The surface this nanobody covered on its target, a DUF1971 domain-containing protein from Paracoccus, took in parts of two strands, a short helix and several loops, with arginines scattered around a patch of nonpolar side chains. Every structure and every effect on binding described here was predicted by computation, and none was measured.

Target sequence: MKRPDWPVDAVPYRRTPEFDETTVPKGLLRAHSTRDKTWARLHVLDGRLIFRDLIDGAELVLEPGIHPLIHPQRLHEVAILGSVRFFVEFCVRPGDSPPRT

Starting nanobody: QVQLQESGGGLVQAGGSLRLSCTASGRTSSLDAMGWFRQAPGKDREFVAAISWSDGSTDNAGSVKGRFTISRDNAKNTVYLQMNSLKPEDTAVYYCAAAWWYGSYDPDFYSYWGQGTQVTVSS

Backbone model:
Amino acid sequence: MKRPDWPVDAVPYRRTPEFDETTVPKGLLRAHSTRDKTWARLHVLDGRLIFRDLIDGAELVLEPGIHPLIHPQRLHEVAILGSVRFFVEFCVRPGDSPPRT
Amino acid sequence: QVQLQESGGGLVQAGGSLRLSCTASGRTSSLDAMGWFRQAPGKDREFVAAISWSDGSTDNAGSVKGRFTISRDNAKNTVYLQMNSLKPEDTAVYYCAAAWWYGSYDPDFYSYWGQGTQVTVSS
């Protein structure tokens, strides 16, 4: 499985609450992306999700321990495969960290 | 988990101004976006404006660009929509909405919604 480039200095700065198959925002289930300079990582805690990269057509089944890097502005979506618990972690490079206090 | 309370709607003549406010309470520390949508009778909700909590970036729908300004007061967990040069087509229920990340105009990304405040612009 070929992974996109991950900047070695990207660090997490935010995360969502946990979602399950009933609380996932509907927008995640359709084509979407992060904004410029913002990477994301999906963390499956239990169960599975399908991740679809809409730029190259790749599909991945996500499960605990598999944390795909989502590049800034890269179009993607997820699909619910069944019971799941997951959250999204947003990462930036240190010089790009937004103020959060 | 997060509650949103709008205020500031009302009746105003065309060309006039109103300022809407929306205060967020509850578990607000992980929110990244707050914004405004509006819905006229018989129409779908449409995006009006949004602001990022992380860096203050803003975006406005083309139909209100130059007339409406979104802003925030982080100390009060409040966003404002300053509406100037109002037109009768701005008449709608205005909804405050909040999301875990900024970058979408799609209401399906907004997890929390206020009850709405009516804005009526008379000709």

Numbering runs sequentially along each chain rather than following an antibody scheme. Changes were always in the binder, and the residues they are said to contact belong to the target. At the start, CDR1 lay against target Arg14, CDR2 reached target Arg35 and Pro98, and CDR3 spanned the nonpolar patch and the helix. Each mutant was made from, and compared with, the best design up to that point, its parent.

The first change was Trp101→Phe in CDR3, where the tryptophan lay against target Thr16, Pro25, Leu28 and Phe90. In its presence, predicted binding was greatly enhanced, and the mutant became the parent. The phenylalanine kept those neighbors and added Phe19 and Val88, so the smaller, wholly nonpolar ring probably settled more fully into this hydrophobic pocket.

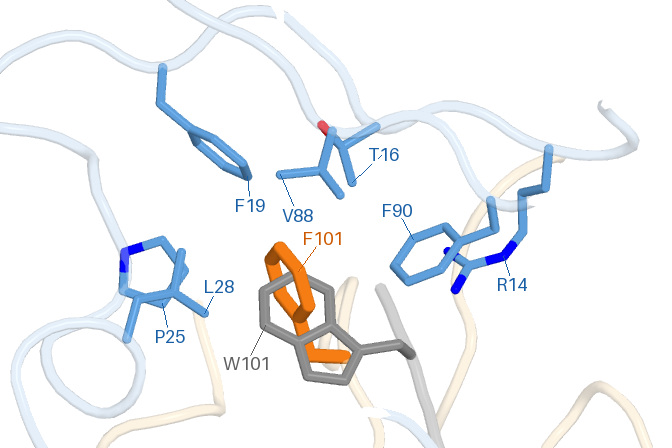
Trp101→Phe among target Thr16, Phe19, Pro25, Leu28, Val88 and Phe90, with the old side chain gray, the new one orange and the target blue, as in all the close-ups. Here and below, any dashes link polar atoms that lie close in one sampled model; a bond that most other predictions lack is treated as absent in the text.

Next came Asp108→Trp, Phe109→Asn and Ser111→Ile, all in CDR3. Asp108 had main-chain hydrogen bonds with target Lys26 and Gly27 and a salt bridge to Arg30, Phe109 rested on Gly27 and His32, and Ser111 grazed Pro25. Together the changes yielded a far looser predicted binder and were dropped. No reliable pose emerged, so the fault could not be assigned to any one of them.

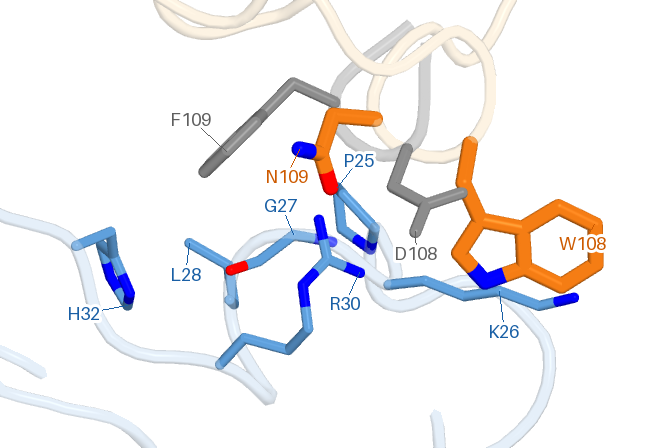
Asp108→Trp and Phe109→Asn laid onto the parent's pose, beside target Lys26, Gly27, Leu28, Arg30 and His32.

Ser54→Asp altered a CDR2 residue that only brushed target Arg35 and the Pro98 to Arg100 stretch. With it in place, the binder plausibly bound better in the model, and the change was kept. The aspartate hydrogen-bonded to Tyr13 and formed a salt bridge with Arg35, although binder Ser52 lost its own bond to that arginine. An acid presumably suited such basic surroundings.

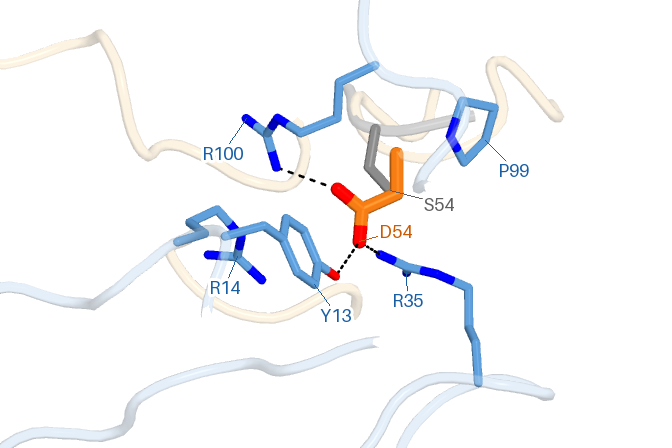
Ser54→Asp near target Tyr13, Arg14, Arg35 and Arg100.

Phe109→Trp enlarged the ring lying on target Gly27 and His32. Predicted binding appeared essentially unaffected, and the parent stood. The tryptophan also reached Leu28, and a few contacts appeared elsewhere, but the site seemed merely to tolerate the extra bulk.

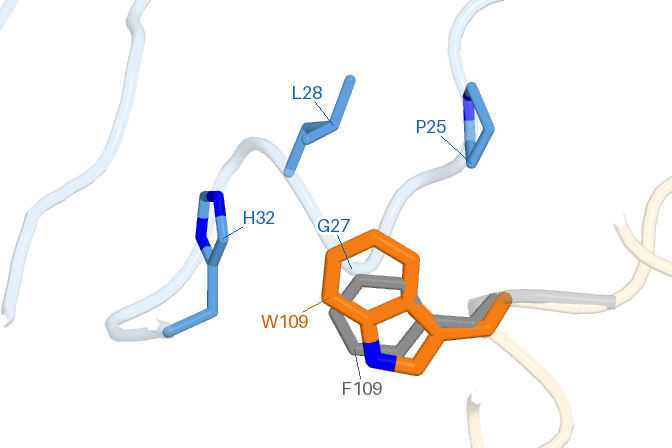
Phe109→Trp beside target Pro25, Gly27, Leu28 and His32.

Phe101→Tyr added a hydroxyl to the ring seated among target Thr16, Phe19, Pro25, Leu28, Val88 and Phe90. This gave a much looser binder in the calculation and was not kept. The tyrosine held on to Leu28 and Phe90 and touched His32, but left the rest of the pocket. Most likely the ring shifted because burying an unpaired hydroxyl is costly.

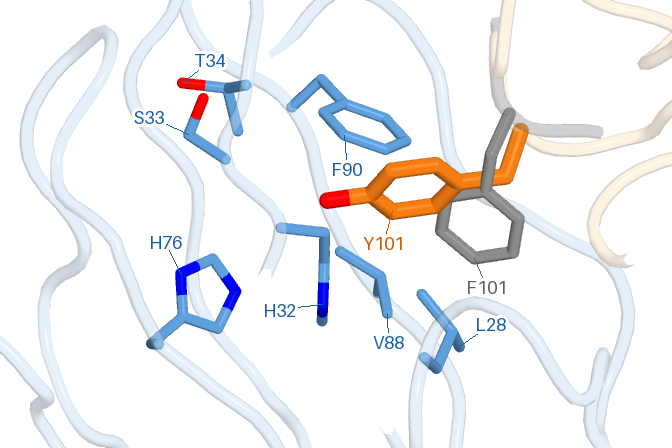
Phe101→Tyr with target Leu28, His32, Val88 and Phe90.

Ser52→His in CDR2 was paired with Asp106→Gln in CDR3. The serine had hardly touched target Arg35, while the aspartate formed a salt bridge with Arg30. With both in place, the binder was expected to bind better, and it became the parent. His52 lay against Arg35 and hydrogen-bonded to it, and Gln106 retained a hydrogen bond to Arg30, though some packing on Arg14 and Arg35 was lost elsewhere. The histidine's longer reach may have helped, but neither change was tested alone.

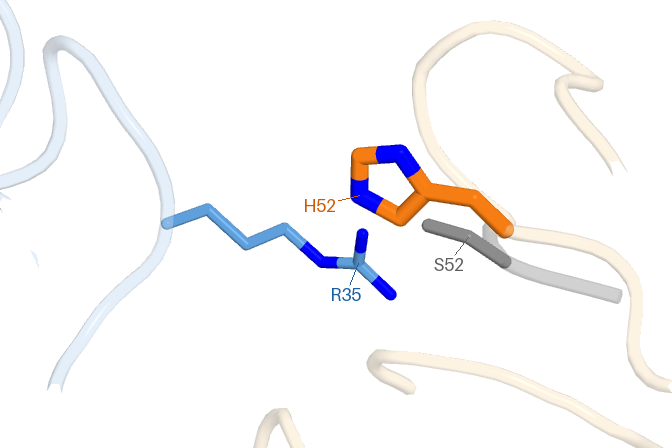
Ser52→His beside target Arg35.

The following mutant combined Leu31→Phe, Trp100→Tyr and the reversion Gln106→Asp. In CDR1, Leu31 made a backbone hydrogen bond to target Arg100. Binder Trp100 made one to Arg14 while covering Thr16, Pro17 and Phe19, and Gln106 bonded to Arg30. Predicted binding was enhanced, and all three changes were carried forward. Phe31 and Tyr100 reproduced the old contacts, Asp106 restored the salt bridge, and binder Asp108 gained packing on Arg30. A firmer grip on that arginine was one possible reason, though the credit could not be divided.

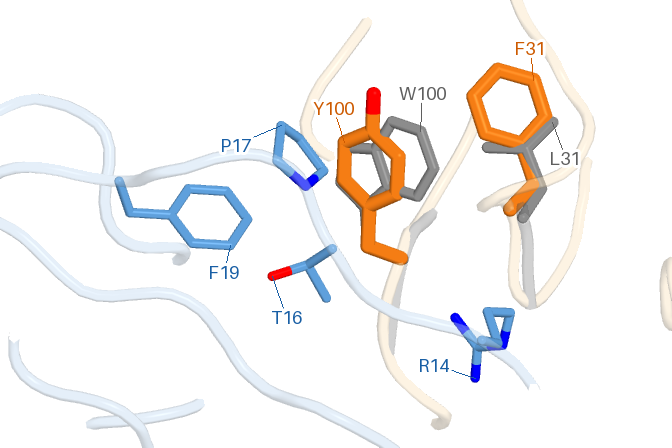
Trp100→Tyr and Leu31→Phe, with target Arg14, Thr16, Pro17 and Phe19.

Asp54→Tyr replaced an acid that, in this parent, hydrogen-bonded to target Tyr13, lay against Pro98 and paired with Arg100. It yielded a far looser predicted binder and was discarded. The tyrosine leaned on Tyr13, Arg14 and Pro98, but the hydrogen bond and salt bridge were gone, as was the bridge from binder Asp32 to Arg35. Although binder Asp55 picked up that arginine, aromatic packing seemed a poor substitute for charge here.

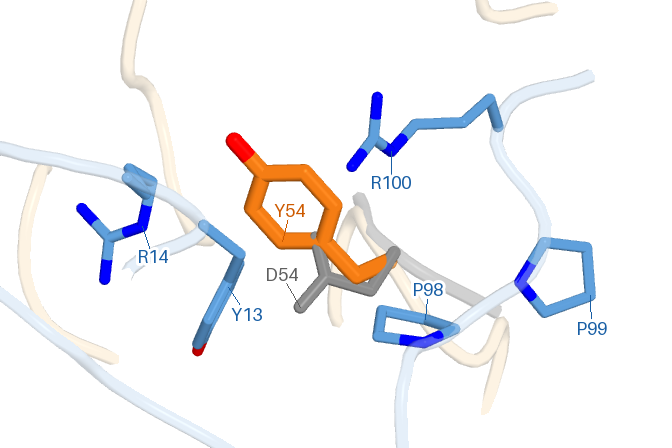
Asp54→Tyr among target Tyr13, Arg14, Pro98 and Arg100.

Phe109→Asp put an acid where the ring now covered target Gly27, Leu28 and His32. The mutant was modelled as binding much worse and was set aside. Asp109 formed a salt bridge with Arg30, but binder Asp108 lost its own. In effect, one acid appeared to displace another while the nonpolar contact was given up.

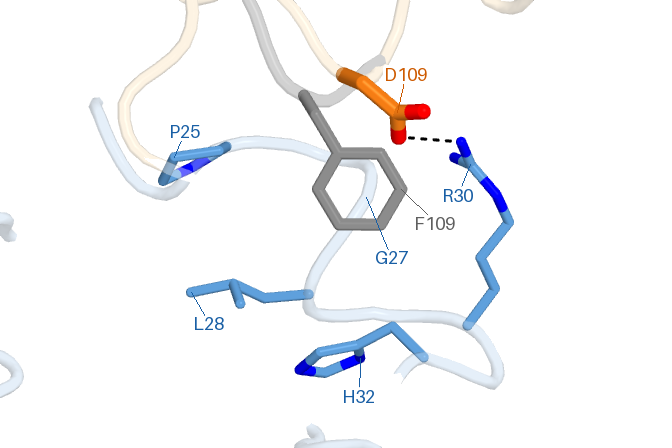
Phe109→Asp near target Gly27, Leu28, Arg30 and His32.

Phe101→Leu exchanged the ring in the pocket around target Phe19, Pro25 and Phe90 for a branched aliphatic group. Computed binding was diminished, so the phenylalanine stayed. Leucine kept most of the pocket contacts but missed Pro25, and binder His52 lost its hydrogen bond to Arg35. It probably had suitable chemistry but filled the space less well.

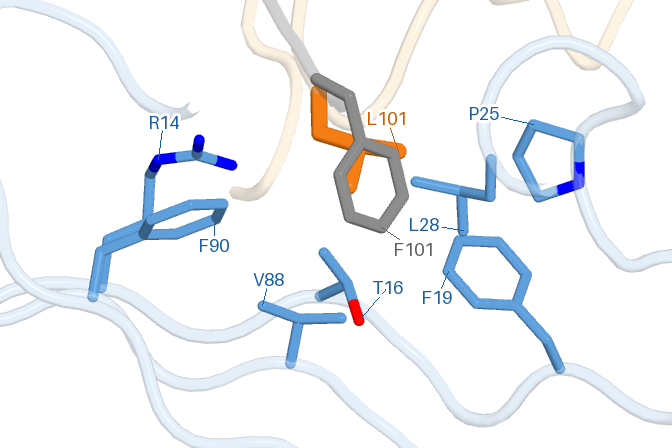
Phe101→Leu among target Thr16, Phe19, Pro25, Leu28, Val88 and Phe90.

His52→Met and Tyr100→Asp were then made together, replacing a hydrogen-bond partner of target Arg35 and the ring over Thr16, Pro17 and Phe19. The pair gave a far looser predicted binder and was not retained. The complex could not be modelled with confidence, leaving no new contacts to interpret.

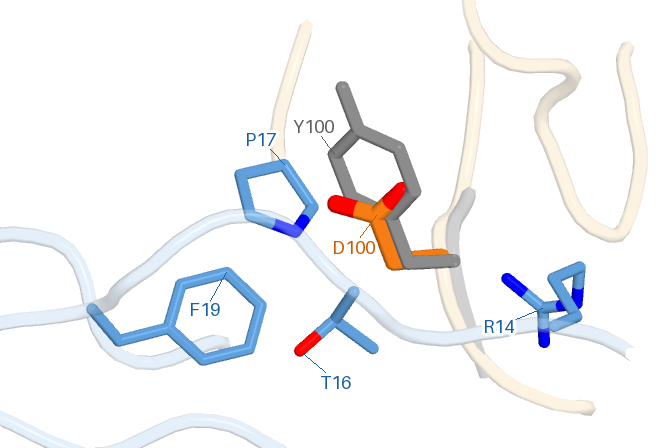
Tyr100→Asp with target Arg14, Thr16, Pro17 and Phe19.

Tyr100→Asp was also made alone, removing the same ring while binder His52 remained. Here too the binder was expected to bind much worse, and the parent was unchanged. The backbone bond to target Arg14 survived, as did contact with Pro17 and Phe19, but Thr16 was lost. A short, charged side chain probably covered this largely nonpolar ledge badly, which could have sufficed to explain the double mutant.

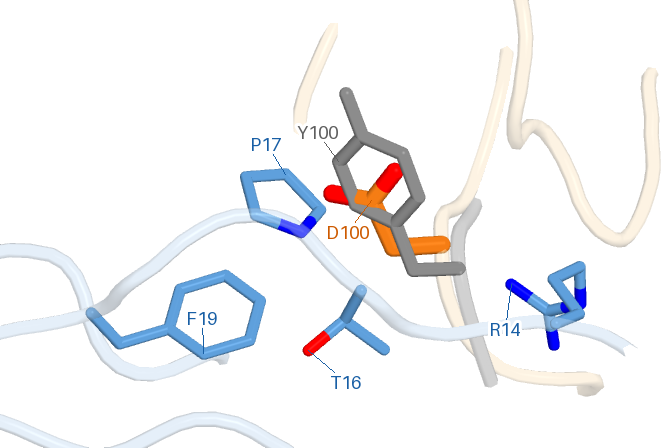
Tyr100→Asp on its own, beside target Arg14, Thr16, Pro17 and Phe19.

Asp32→Gly removed a CDR1 side chain that formed salt bridges with both target Arg14 and Arg35. Predicted binding was diminished, and the change was dropped. Glycine scarcely touched Arg14. Binder Asp54 and Asp55 took over Arg14 and Arg35, respectively, but apparently did not replace an acid placed between the two.

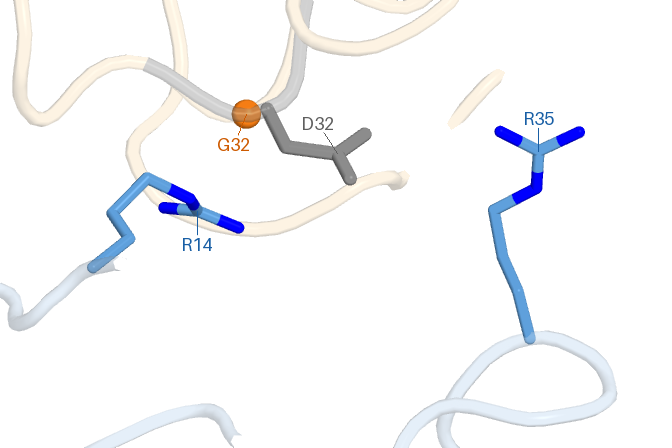
Asp32→Gly with target Arg14 and Arg35.

Tyr100→Phe took the hydroxyl off the ring lying on target Thr16, Pro17 and Phe19. It yielded a binder computed to be about equivalent to the parent, which was retained. The packing and the backbone bond to Arg14 were unchanged, suggesting that the ring did the work and the hydroxyl mattered little.

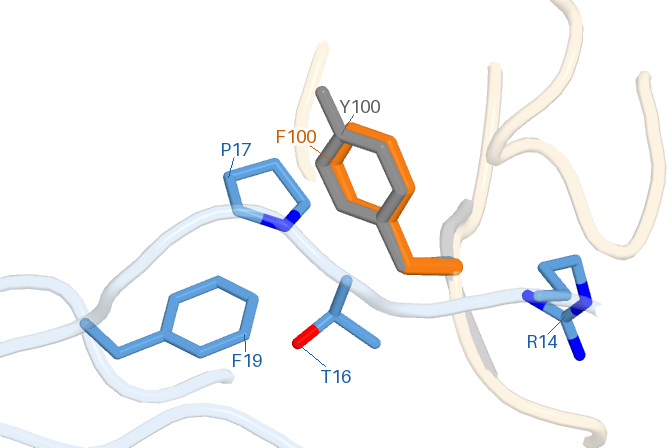
Tyr100→Phe against target Arg14, Thr16, Pro17 and Phe19.

Trp53→Tyr in CDR2 accompanied Asp108→Trp. Trp53 only skimmed target Arg100, whereas Asp108 bonded to the main chain of Lys26 and Gly27 and paired with Arg30. This mutant plausibly bound worse in the model and went no further. Tyr53 remained peripheral, and Trp108 kept the main-chain bonds and the packing but could not form the salt bridge. That loss was the likelier cause, although it was not isolated.

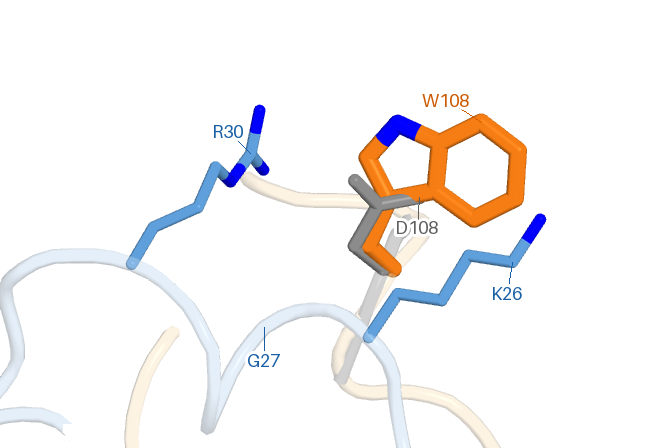
Asp108→Trp beside target Lys26, Gly27 and Arg30.

Asp32→Gln and Phe109→Thr replaced, respectively, the acid between target Arg14 and Arg35 and the ring on Gly27, Leu28 and His32. In their presence, predicted binding fell sharply, and neither was kept. Gln32 touched Phe90 instead of the arginines, Thr109 made only glancing contact with Pro25 and Gly27, and binder Tyr100 lost its backbone bond to Arg14. Both the lost charge and the lost bulk may have contributed.

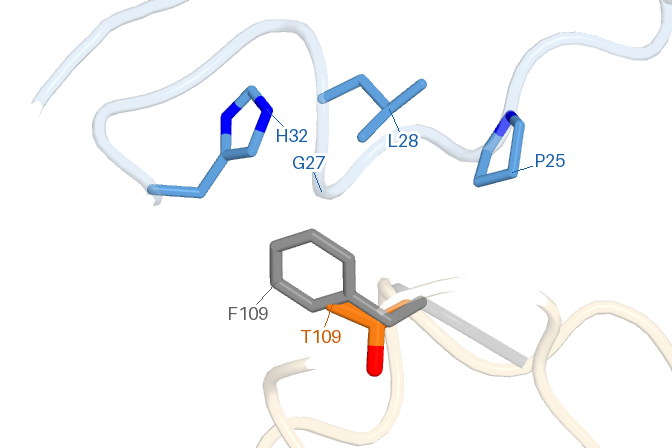
Phe109→Thr near target Pro25, Gly27, Leu28 and His32.

Ser30→Tyr changed a CDR1 residue that made a backbone hydrogen bond to target Arg14 and also bonded to the main chain of Arg15. The result was a looser predicted binder, so the serine stayed. Tyrosine kept the Arg14 bond and spread over Arg15, Thr16 and Pro17, but lost the bond to Arg15. A small, well-placed hydroxyl seemed worth more than the added surface.

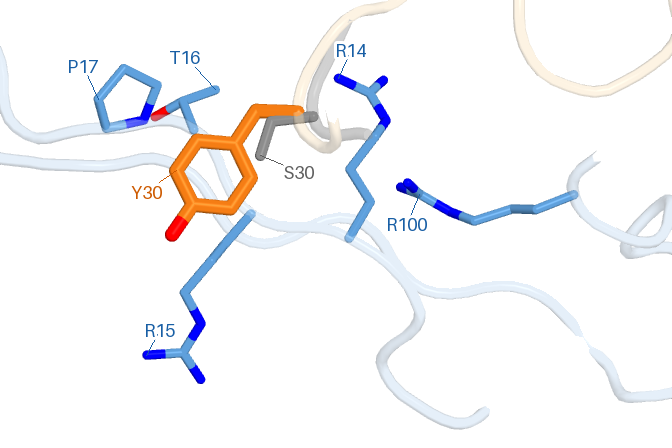
Ser30→Tyr along target Arg14, Arg15, Thr16 and Pro17.

Another mutant carried Asp54→Arg, Tyr102→Ala and Asp106→Leu. The old residues had engaged target Tyr13, Pro98 and Arg100 from position 54, Arg35 from position 102, and Arg30 from position 106. It was expected to bind worse and was set aside. Arg54 still packed on Tyr13 and Pro98 but brought positive charge close to Arg100, Ala102 still touched Arg35, and Leu106 found no stable partner. Poorer charge matching was a reasonable explanation, though the individual effects were unresolved.

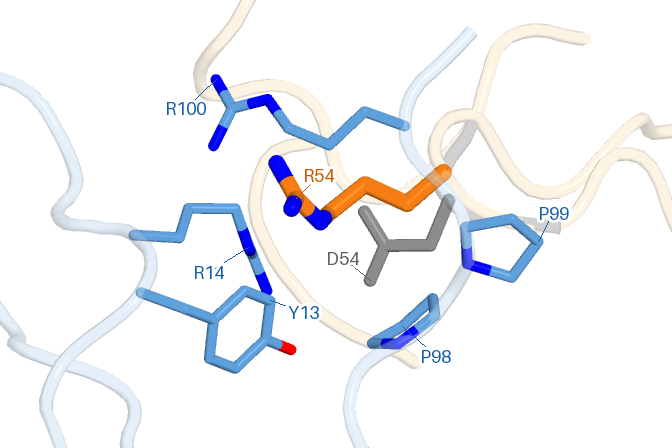
Asp54→Arg near target Tyr13, Pro98 and Arg100.

Phe109→Ile put a branched aliphatic side chain in place of the ring on target Gly27, Leu28 and His32. Modelled binding appeared about the same, and the parent was kept. Isoleucine packed only on Gly27, while binder Tyr102 gained contact with Thr34. The contacts alone did not explain this tolerance, but alongside the tryptophan and aspartate mutants it suggested that hydrophobic bulk mattered more than shape.

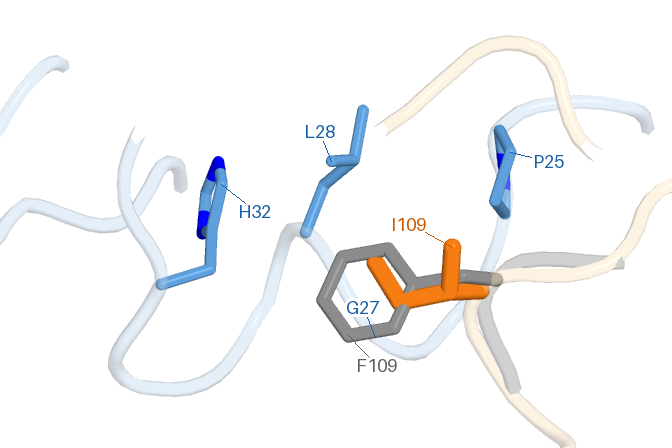
Phe109→Ile beside target Pro25, Gly27, Leu28 and His32.

The best design overall was therefore the parent established by the seventh mutant. It differed from the start by Leu31→Phe, Ser52→His, Ser54→Asp, Trp100→Tyr and Trp101→Phe, had a confidently modelled interface, and was predicted to bind far better than the starting nanobody.

Final nanobody: QVQLQESGGGLVQAGGSLRLSCTASGRTSSFDAMGWFRQAPGKDREFVAAIHWDDGSTDNAGSVKGRFTISRDNAKNTVYLQMNSLKPEDTAVYYCAAAYFYGSYDPDFYSYWGQGTQVTVSS

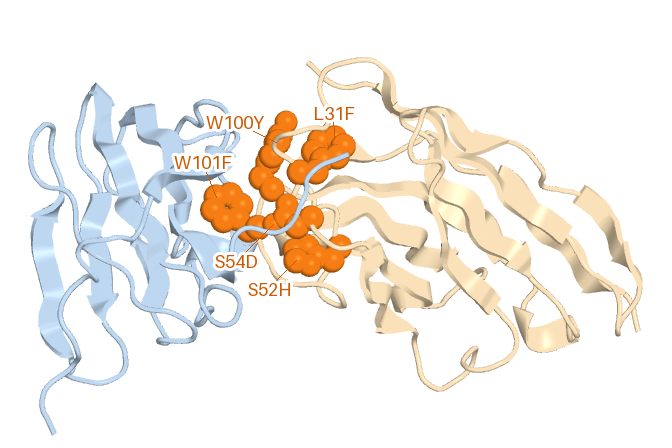
The final complex, with the target pale blue, the binder pale orange and the side chains that differ from the start as orange spheres.

Taken together, the predictions favored a hydrophobic CDR3 core with acids around it facing the target's arginines. Binder position 101 was the most exacting, with phenylalanine preferred to tryptophan, tyrosine or leucine in the pocket around target Phe19, Leu28, Val88 and Phe90. Position 100 called for an aromatic ring over target Thr16, Pro17 and Phe19, while position 109 accepted phenylalanine, tryptophan or isoleucine against the helix.

Around that core, the models favored binder Asp32 between target Arg14 and Arg35, Asp54 by target Tyr13 and Arg100, and Ser30 bonded to the target strand. On the weaker evidence of combined changes, they also favored binder His52 against target Arg35, and Asp106 and Asp108 beside target Arg30. What they disfavored was charge on the nonpolar patches, a hydroxyl in the central pocket, and trading a well-placed salt bridge or hydrogen bond for a larger side chain that offered only packing.